The target was a LysR substrate-binding domain-containing protein from Stenotrophomonas, or possibly one domain of it. Its binding site combined a helical stretch with a neighboring region of strands.

Target sequence: MQRDELAILHLLPEELGGTCAAENRVFVPPWVAAQKRSIDLLTVLPMMRAGKLNRYSAVPVFRGSSFVPAEIAIHAQDPAGFATTIDIW

Starting minibinder, 94 residues: DLEEVELTEEEQEEAYEIFREAVEAGLISGVSLEELESYEFIGAMVYRDGDNYILSAAFYDPEDDVYIVLSVLIDNETGEILFNNKRVIVEEPN

In silico complex, binder last:
């Protein structure tokens, strides 16, 4: 049986000043939400607290008529660089 | 929905061993045991997802100067790894 459950994910995490505003929320499979949170909390946040990153963006890419993004592109920088893309579908 | 669980230091060590054993058994794609043992373990998190849970761990590869996040979906009743993923985080030039 295929599961179609979705979780709400904040693009800019609350720990980095993200809010619950609609433009900061996307619906993704729970696996994706866990992966994004893990990247943000285990890598980005520690580097930002250490002063190695000062800028952050997480950009969803939508395809077709789906309200679930196909990708989330994560970038952080200043002075270090950090990039990864989560492929969703 | 997805419940995020913080781990103690002891639980972090147990999480690392779960990944180590899974890699040794060939259950995680894209990383060898030799590679895993060469990484610096940064930490792990657990997420509850109904009858399963997701265990994620972040590593730093000093040779390539990249971060790696490994994740596994584990059946809560059997302990079986149902799904796994590796994500490499590369340094972006200025």
């Amino acid at each position: 049986m295929q599961r179609d459950e979705l979780a709400i994910l904040h693009l800019l995490p609350e720990e980095l000043g993200g809010t619950c505003a609609a433009e900061n929320r996307v619906f993704v499979p729970p696996w994706v939400a866990a992966q994004k949170r893990s990247i943000d909390l285990l890598t980005v946040l520690p580097m930002m607290r250490a002063g190695k990153l000062n800028r952050y963006s997480a950009v969803p890419v939508f395809r077709g008529s789906s309200f679930v993004p196909a990708e989330i592109a994560i970038h952080a920088q200043d002075p270090a660089g950090f990039a990864t893309t989560i492929d969703i579908w | 929905d997805l419940e995020e669980v913080e781990l103690t230091e002891e639980e972090q060590e147990e999480a690392y061993e779960i990944f180590r054993e899974a890699v040794e058994a060939g259950l995680i794609s894209g990383v060898s045991l030799e590679e895993l043992e060469s990484y610096e373990f940064i930490g792990a998190m657990v997420y509850r997802d109904g009858d399963n849970y997701i265990l994620s761990a972040a590593f730093y590869d000093p040779e390539d100067d990249v971060y790696i996040v490994l994740s596994v979906l584990i059946d809560n009743e059997t302990g079986e790894i149902l799904f796994n993923n590796k994500r490499v985080i590369v340094e972006e030039p200025n």

All structures and binding effects described here were computed predictions, not experimental measurements. Each variant was made from, and compared with, the best design so far, called the incumbent.

## Variant 1: both ends and strand 2

D1→P + L2→A + A57→Q + E91→R was predicted to bind far worse than the starting design. The binder's L2 had rested against target A33 and A34, and its E91 against G81, while D1 and A57 only grazed the surface. The variant could not be placed reliably on the target, and no single replacement could be blamed.

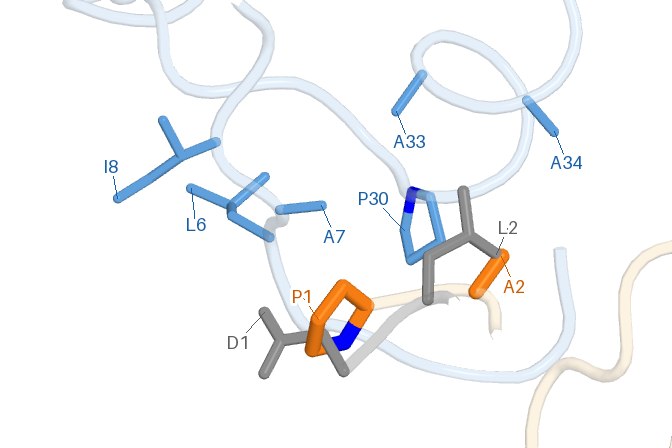
L2→A and D1→P near target L6, P30, A33 and A34, with old side chains gray, new ones orange and target residues blue. In every panel, a dashed line is a polar contact in that particular model; only those that persist from model to model count as bonds in the text.

## Variant 2: tryptophan in the tail

E92→W left predicted binding essentially unchanged. Glutamate had hydrogen-bonded to target H75. Tryptophan lay against that histidine instead, kept the contacts with target G81 and A83, and added a backbone hydrogen bond to G81, apparently an even trade.

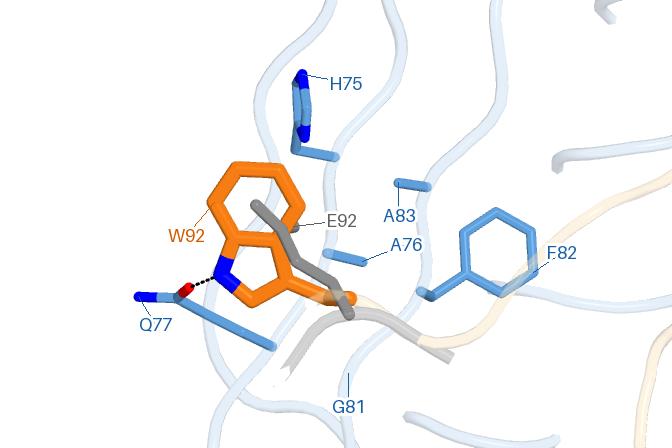
E92→W beside target H75, G81 and A83.

## Variant 3: tyrosine on strand 2

With S56→Y, predicted binding was greatly reduced. The small serine had hydrogen-bonded to target S38, and no dependable complex emerged with tyrosine. A large ring probably could not fit where the binder's sheet came so close to the helix.

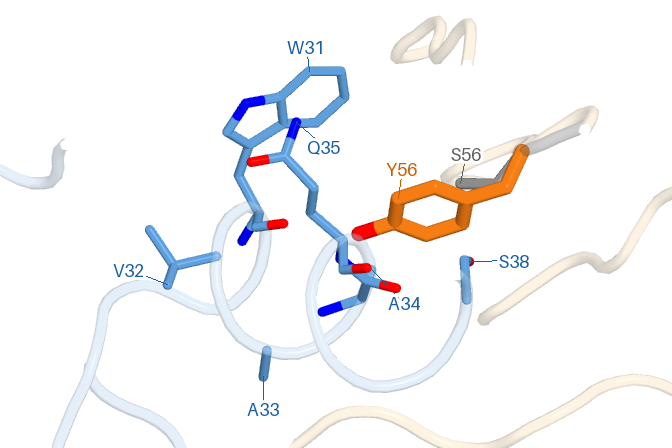
S56→Y, laid onto the incumbent's pose, near target W31, A34, Q35 and S38.

## Variant 4: removing a hydroxyl

Y47→F was predicted to bind better and became the incumbent. The ring stayed against target A34 and R37, giving up its hydrogen bonds to S38, while binder L2 gained contact with target P30. A buried hydroxyl must shed its water, and these hydrogen bonds may not have repaid that cost.

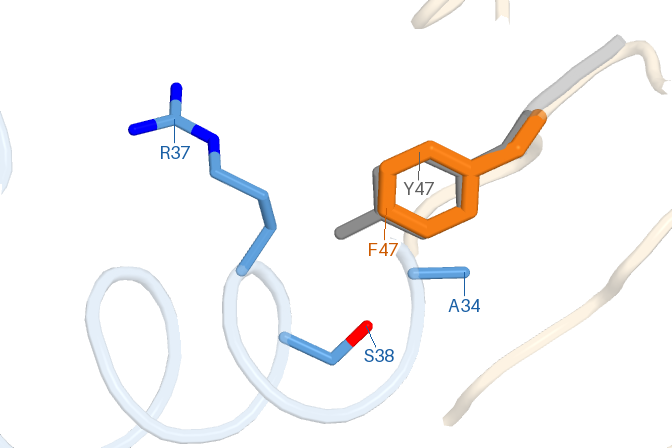
Y47→F with target A34, R37 and S38.

## Variant 5: a charge on strand 3

V69→E made little difference to predicted binding. Valine had only brushed the helix, whereas glutamate reached target S38 and I39, hydrogen-bonding to the former and to the backbone of the latter. Binder S56 lost its own bond to S38, and L2 lost contact with target P30, which may have canceled the gain.

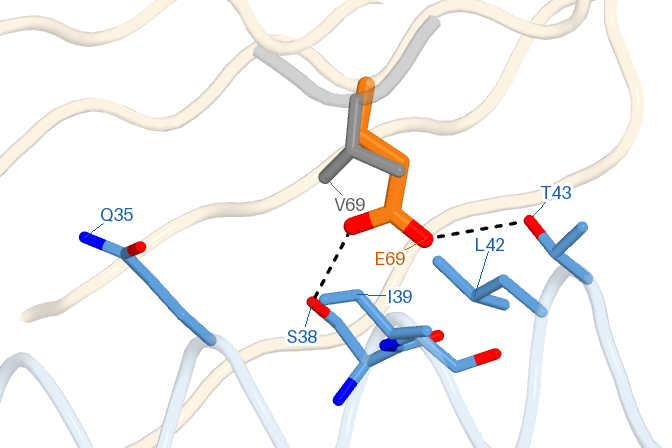
V69→E facing target S38, I39 and T43.

## Variant 6: two loops and two strands

Predicted binding was about the same with D1→S + V69→T + R87→K + E92→L. The backbone of binder S1 bonded to target E5, and T69 remained peripheral. K87 kept arginine's bond to the target's T85 backbone but lost the one to Q35. L92 exchanged a bond to target H75 for contact with F82 and a backbone bond to G81. The set was not kept.

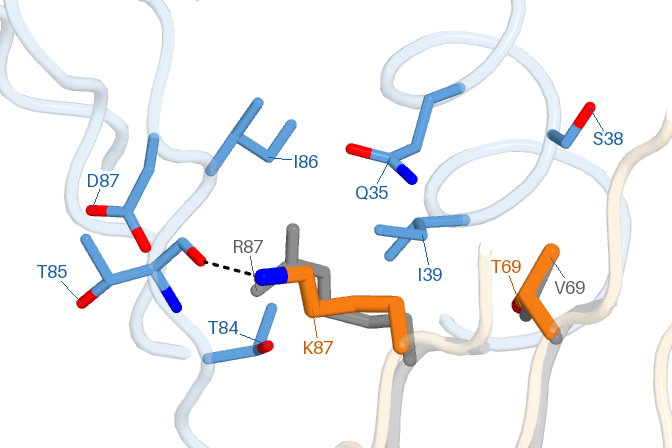
R87→K and V69→T among target Q35, I39, T84 and T85.

## Variant 7: a larger ring at 47

F47→W reduced predicted binding. Tryptophan still met target A34 and R37 and now touched S38 too, so more contact did not mean a better fit. The spot seemed to prefer phenylalanine's compact, nonpolar ring to the larger, partly polar tyrosine or tryptophan.

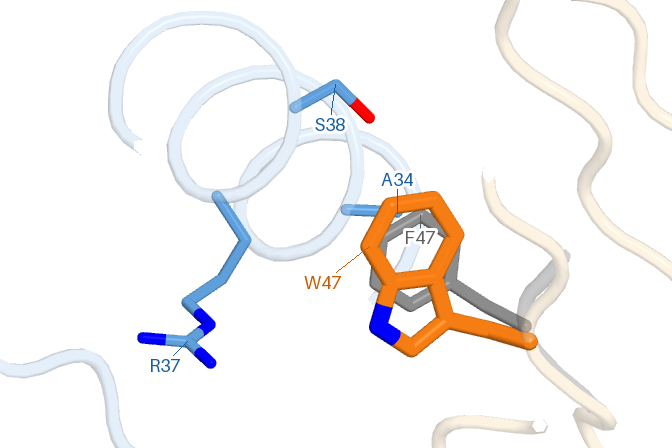
F47→W against target A34, R37 and S38.

## Variant 8: tyrosine near the N-terminus

The L2→Y variant was predicted to bind about as well as the incumbent. Tyrosine retained leucine's contacts with target P30, A33 and A34, reached A7, and hydrogen-bonded to the A34 backbone. Such additions may count for little at a potentially mobile chain end.

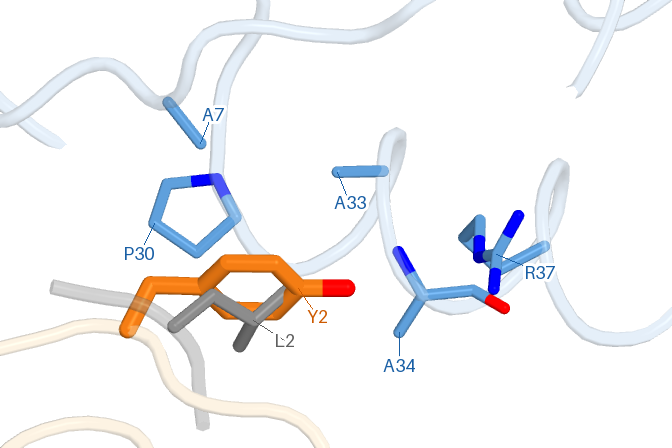
L2→Y near target A7, P30, A33 and A34.

## Variant 9: adding a side chain at 43

G43→I was predicted to bind worse. Isoleucine pressed against target L42, which glycine had scarcely reached, but binder Y67 lost contact with target T43. The branched side chain may have acted as a wedge between the surfaces.

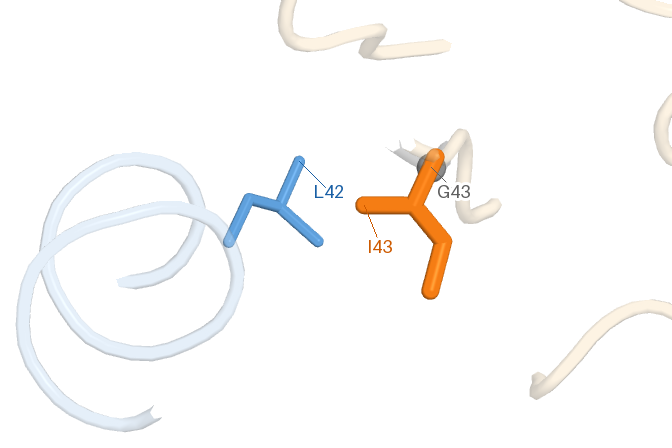
G43→I next to target L42.

## Variant 10: across the sheet

D49→S + I54→L + A58→K + R87→G sharply reduced predicted binding. The binder sat differently, with its residue 54 moving from target W31 and A34 to S38 and L42. S49 and K58 found no stable partners, and G87 lacked arginine's bonds to target Q35 and T85. Lysine was plausibly a poor substitute for an alanine facing the target's hydrophobic L42, but its effect was not isolated.

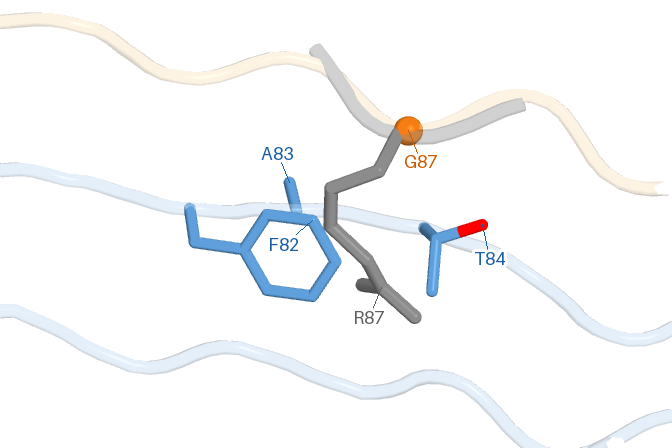
R87→G near target F82, A83 and T84, with the old binder laid onto the new pose.

## Variant 11: a longer acid

Predicted binding was effectively unchanged by D51→E. Neither side chain made lasting contact with the target from this loop, and the charge stayed the same.

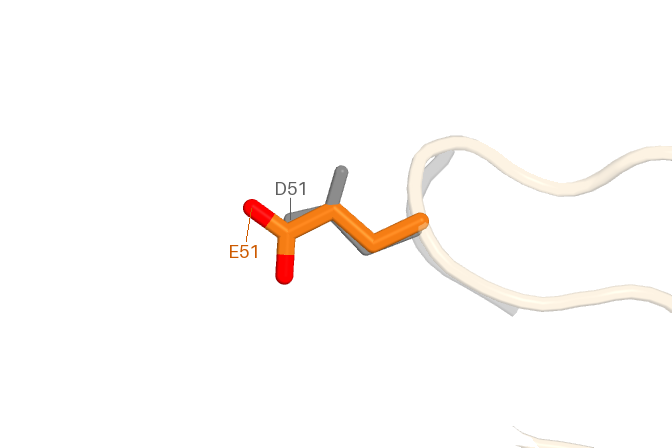
D51→E, with no target residue close enough to draw.

## Variant 12: valine on strand 2

A57→V improved predicted binding and joined F47 in the incumbent. Direct contacts did not explain this: alanine had grazed target L42, and valine had no consistent partner. Elsewhere, binder M45, I54 and V69 gained contact with target R37, P30 and I39, respectively, while L2 lost target P30 and I54 lost W31. Valine suits strands and may have subtly adjusted the sheet.

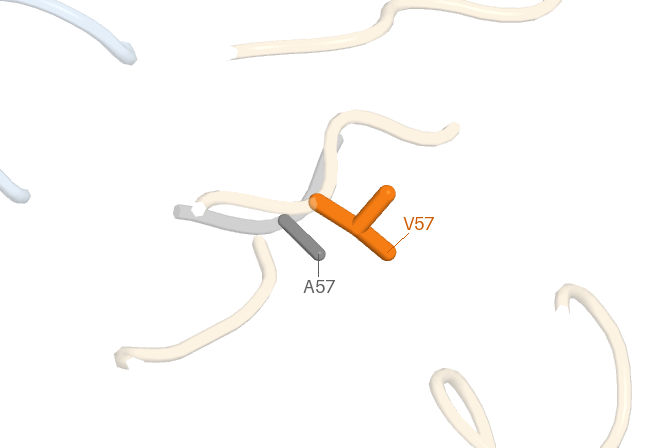
A57→V, with no target residue near enough to show.

## Variant 13: strands 1 and 4 and the tail

M45→R + F47→Y + N85→F + E92→A was predicted to bind much worse, and its position on the target was uncertain. Binder M45 had nestled among target R37, S38, L41 and L42, while N85 had touched target W31 and bonded to Q35. Added positive charge near R37, or the lost amide, could have contributed, though the replacements could not be disentangled.

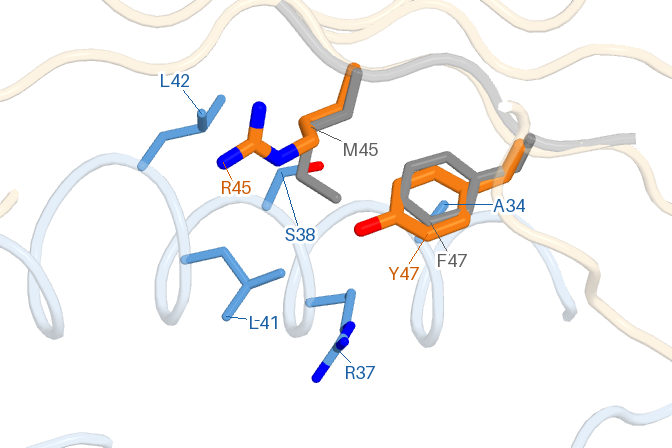
M45→R and F47→Y, laid onto the incumbent's pose, near target A34, R37, L41 and L42.

## Variant 14: a charge reversal

On its own, E91→R left predicted binding about level. Arginine hydrogen-bonded to the backbone of target G81, which glutamate had hardly touched, and binder N85 gained a backbone bond to target Q35. The position appeared to tolerate either charge, making this replacement an unlikely sole cause of the decline in variant 1.

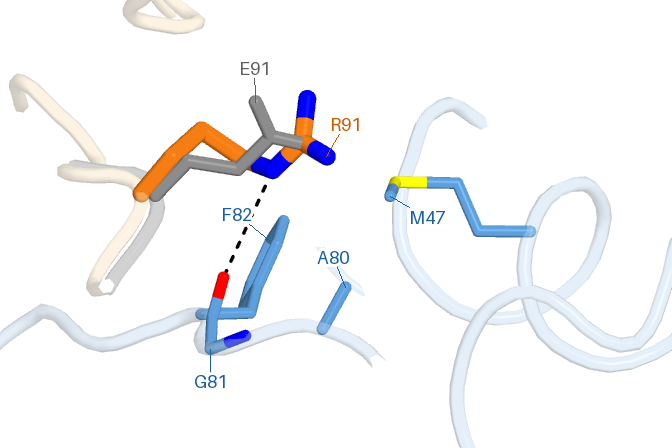
E91→R beside target A80, G81 and F82.

## Variant 15: strands 1 and 3

Predicted binding was strongly reduced by G43→A + A44→V + F47→Y + S71→G, and no reliable arrangement was found. Binder G43 and A44 had skimmed target L42, and S71 had skimmed Q35. Extra bulk near L42, the restored hydroxyl at 47 and a strand loosened by glycine were all possible causes.

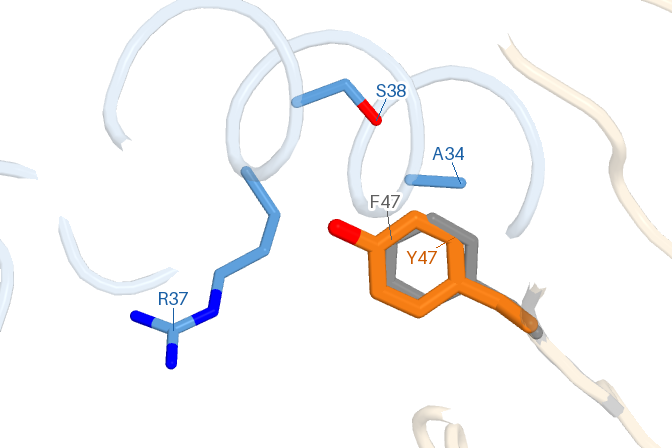
F47→Y, laid onto the incumbent's pose, with target A34, R37 and S38.

## Variant 16: isoleucine on strand 3

Y67→I had no clear effect on predicted binding. Isoleucine kept contact with target T43 but not M47. Binder R87 and I89 picked up target I86 and I39, respectively, while M45 lost target R37. The aromatic ring seemed dispensable, although the incumbent retained it.

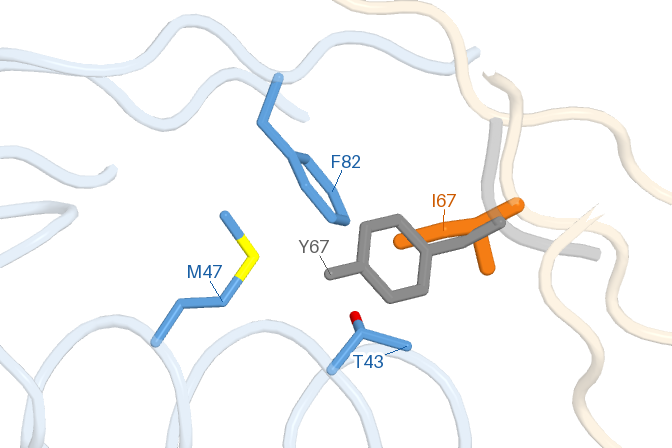
Y67→I near target T43, M47 and F82.

## Variant 17: a ring at 45

M45→Y was predicted to bind far worse. Methionine had spanned target R37, S38, L41 and L42, but tyrosine met only L41, and binder Y67 lost target M47. A flexible, nonpolar chain probably followed this helical surface better than a rigid ring could.

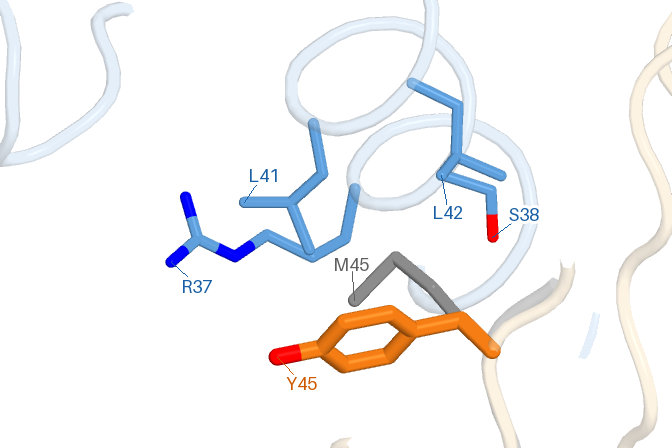
M45→Y facing target R37, S38, L41 and L42.

## Variant 18: moving a branch

With I89→L, predicted binding improved, and the replacement was carried forward. Leucine preserved the contacts with target F82 and T84 and also reached I39, linking the target's strand and helix. Binder R87 gained contact with target Q35 and I86, and N85 a backbone bond to Q35. Since leucine and isoleucine are isomers, shape was the likely difference.

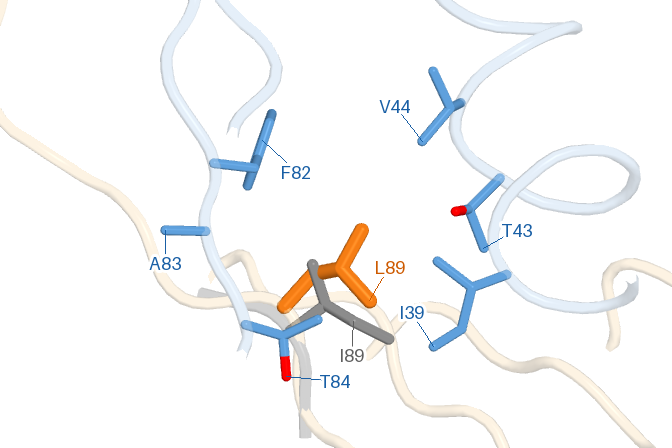
I89→L among target I39, F82 and T84.

## Variant 19: strands 3 and 4 and the tail

L73→M + R87→N + E91→R + E92→L was predicted to bind better, and all four were kept. Binder N87 gave up arginine's salt bridge to target D87 but hydrogen-bonded to Q35 and T84, retaining the bond to the T85 backbone. L92 lost glutamate's bond to target H75 and spread across H75, Q77, G81, F82 and A83. R91 leaned on target F82, while M73 left target M1 and only grazed W31. Binder S71 and the V69 backbone also gained bonds to target Q35.

The polar network around Q35 may have helped, but no replacement could be credited alone. E91→R had earlier been neutral by itself, as had a combination containing E92→L.

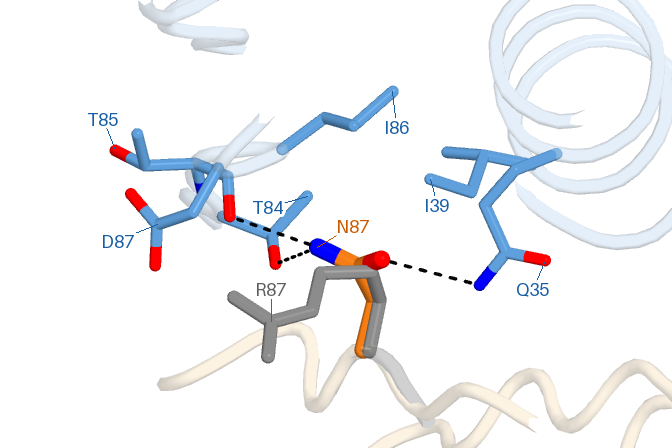
R87→N with target Q35, I39, T84, T85 and D87.

## What this target wants

Variant 19 was the best design overall, predicted to bind far better than the start. It carried Y47→F + A57→V + L73→M + R87→N + I89→L + E91→R + E92→L.

Final sequence: DLEEVELTEEEQEEAYEIFREAVEAGLISGVSLEELESYEFIGAMVFRDGDNYILSVAFYDPEDDVYIVLSVMIDNETGEILFNNKNVLVRLPN

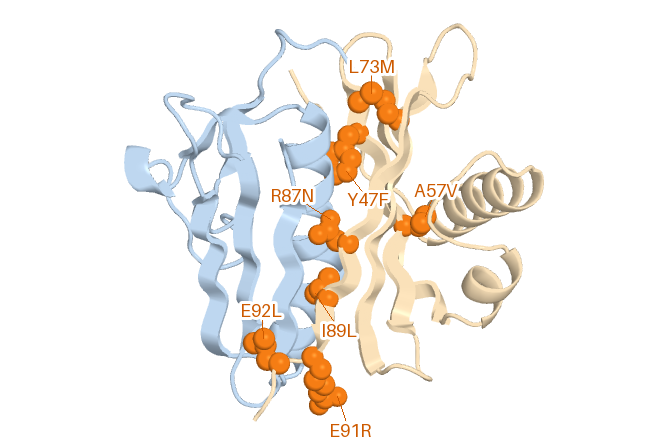
The final complex, with the target pale blue, the binder pale orange and side chains that differ from the start as orange spheres.

Along the target's helix, the predictions favored closely fitting nonpolar side chains: phenylalanine at binder position 47 against A34 and R37, and flexible methionine at 45 against L41 and L42. They preferred small residues nearby, with glycine at 43 and serine at 56, the latter bonded to target S38. Valine at 57 helped, apparently indirectly.

Along the target's strand, the favored design used backbone hydrogen bonds from binder positions 88, 90 and 92, with leucine at 89 bridging target I39 and F82. Polar side chains at 71, 85 and 87 surrounded target Q35, though their individual value was not isolated. Binder positions 2, 51, 67, 69, 91 and 92 each tolerated a single replacement.

The predictions argued against bulk at binder positions 43 and 56, tyrosine at 45, and either tyrosine or tryptophan at 47. Fit appeared to matter more than simply adding contacts or hydrogen bonds.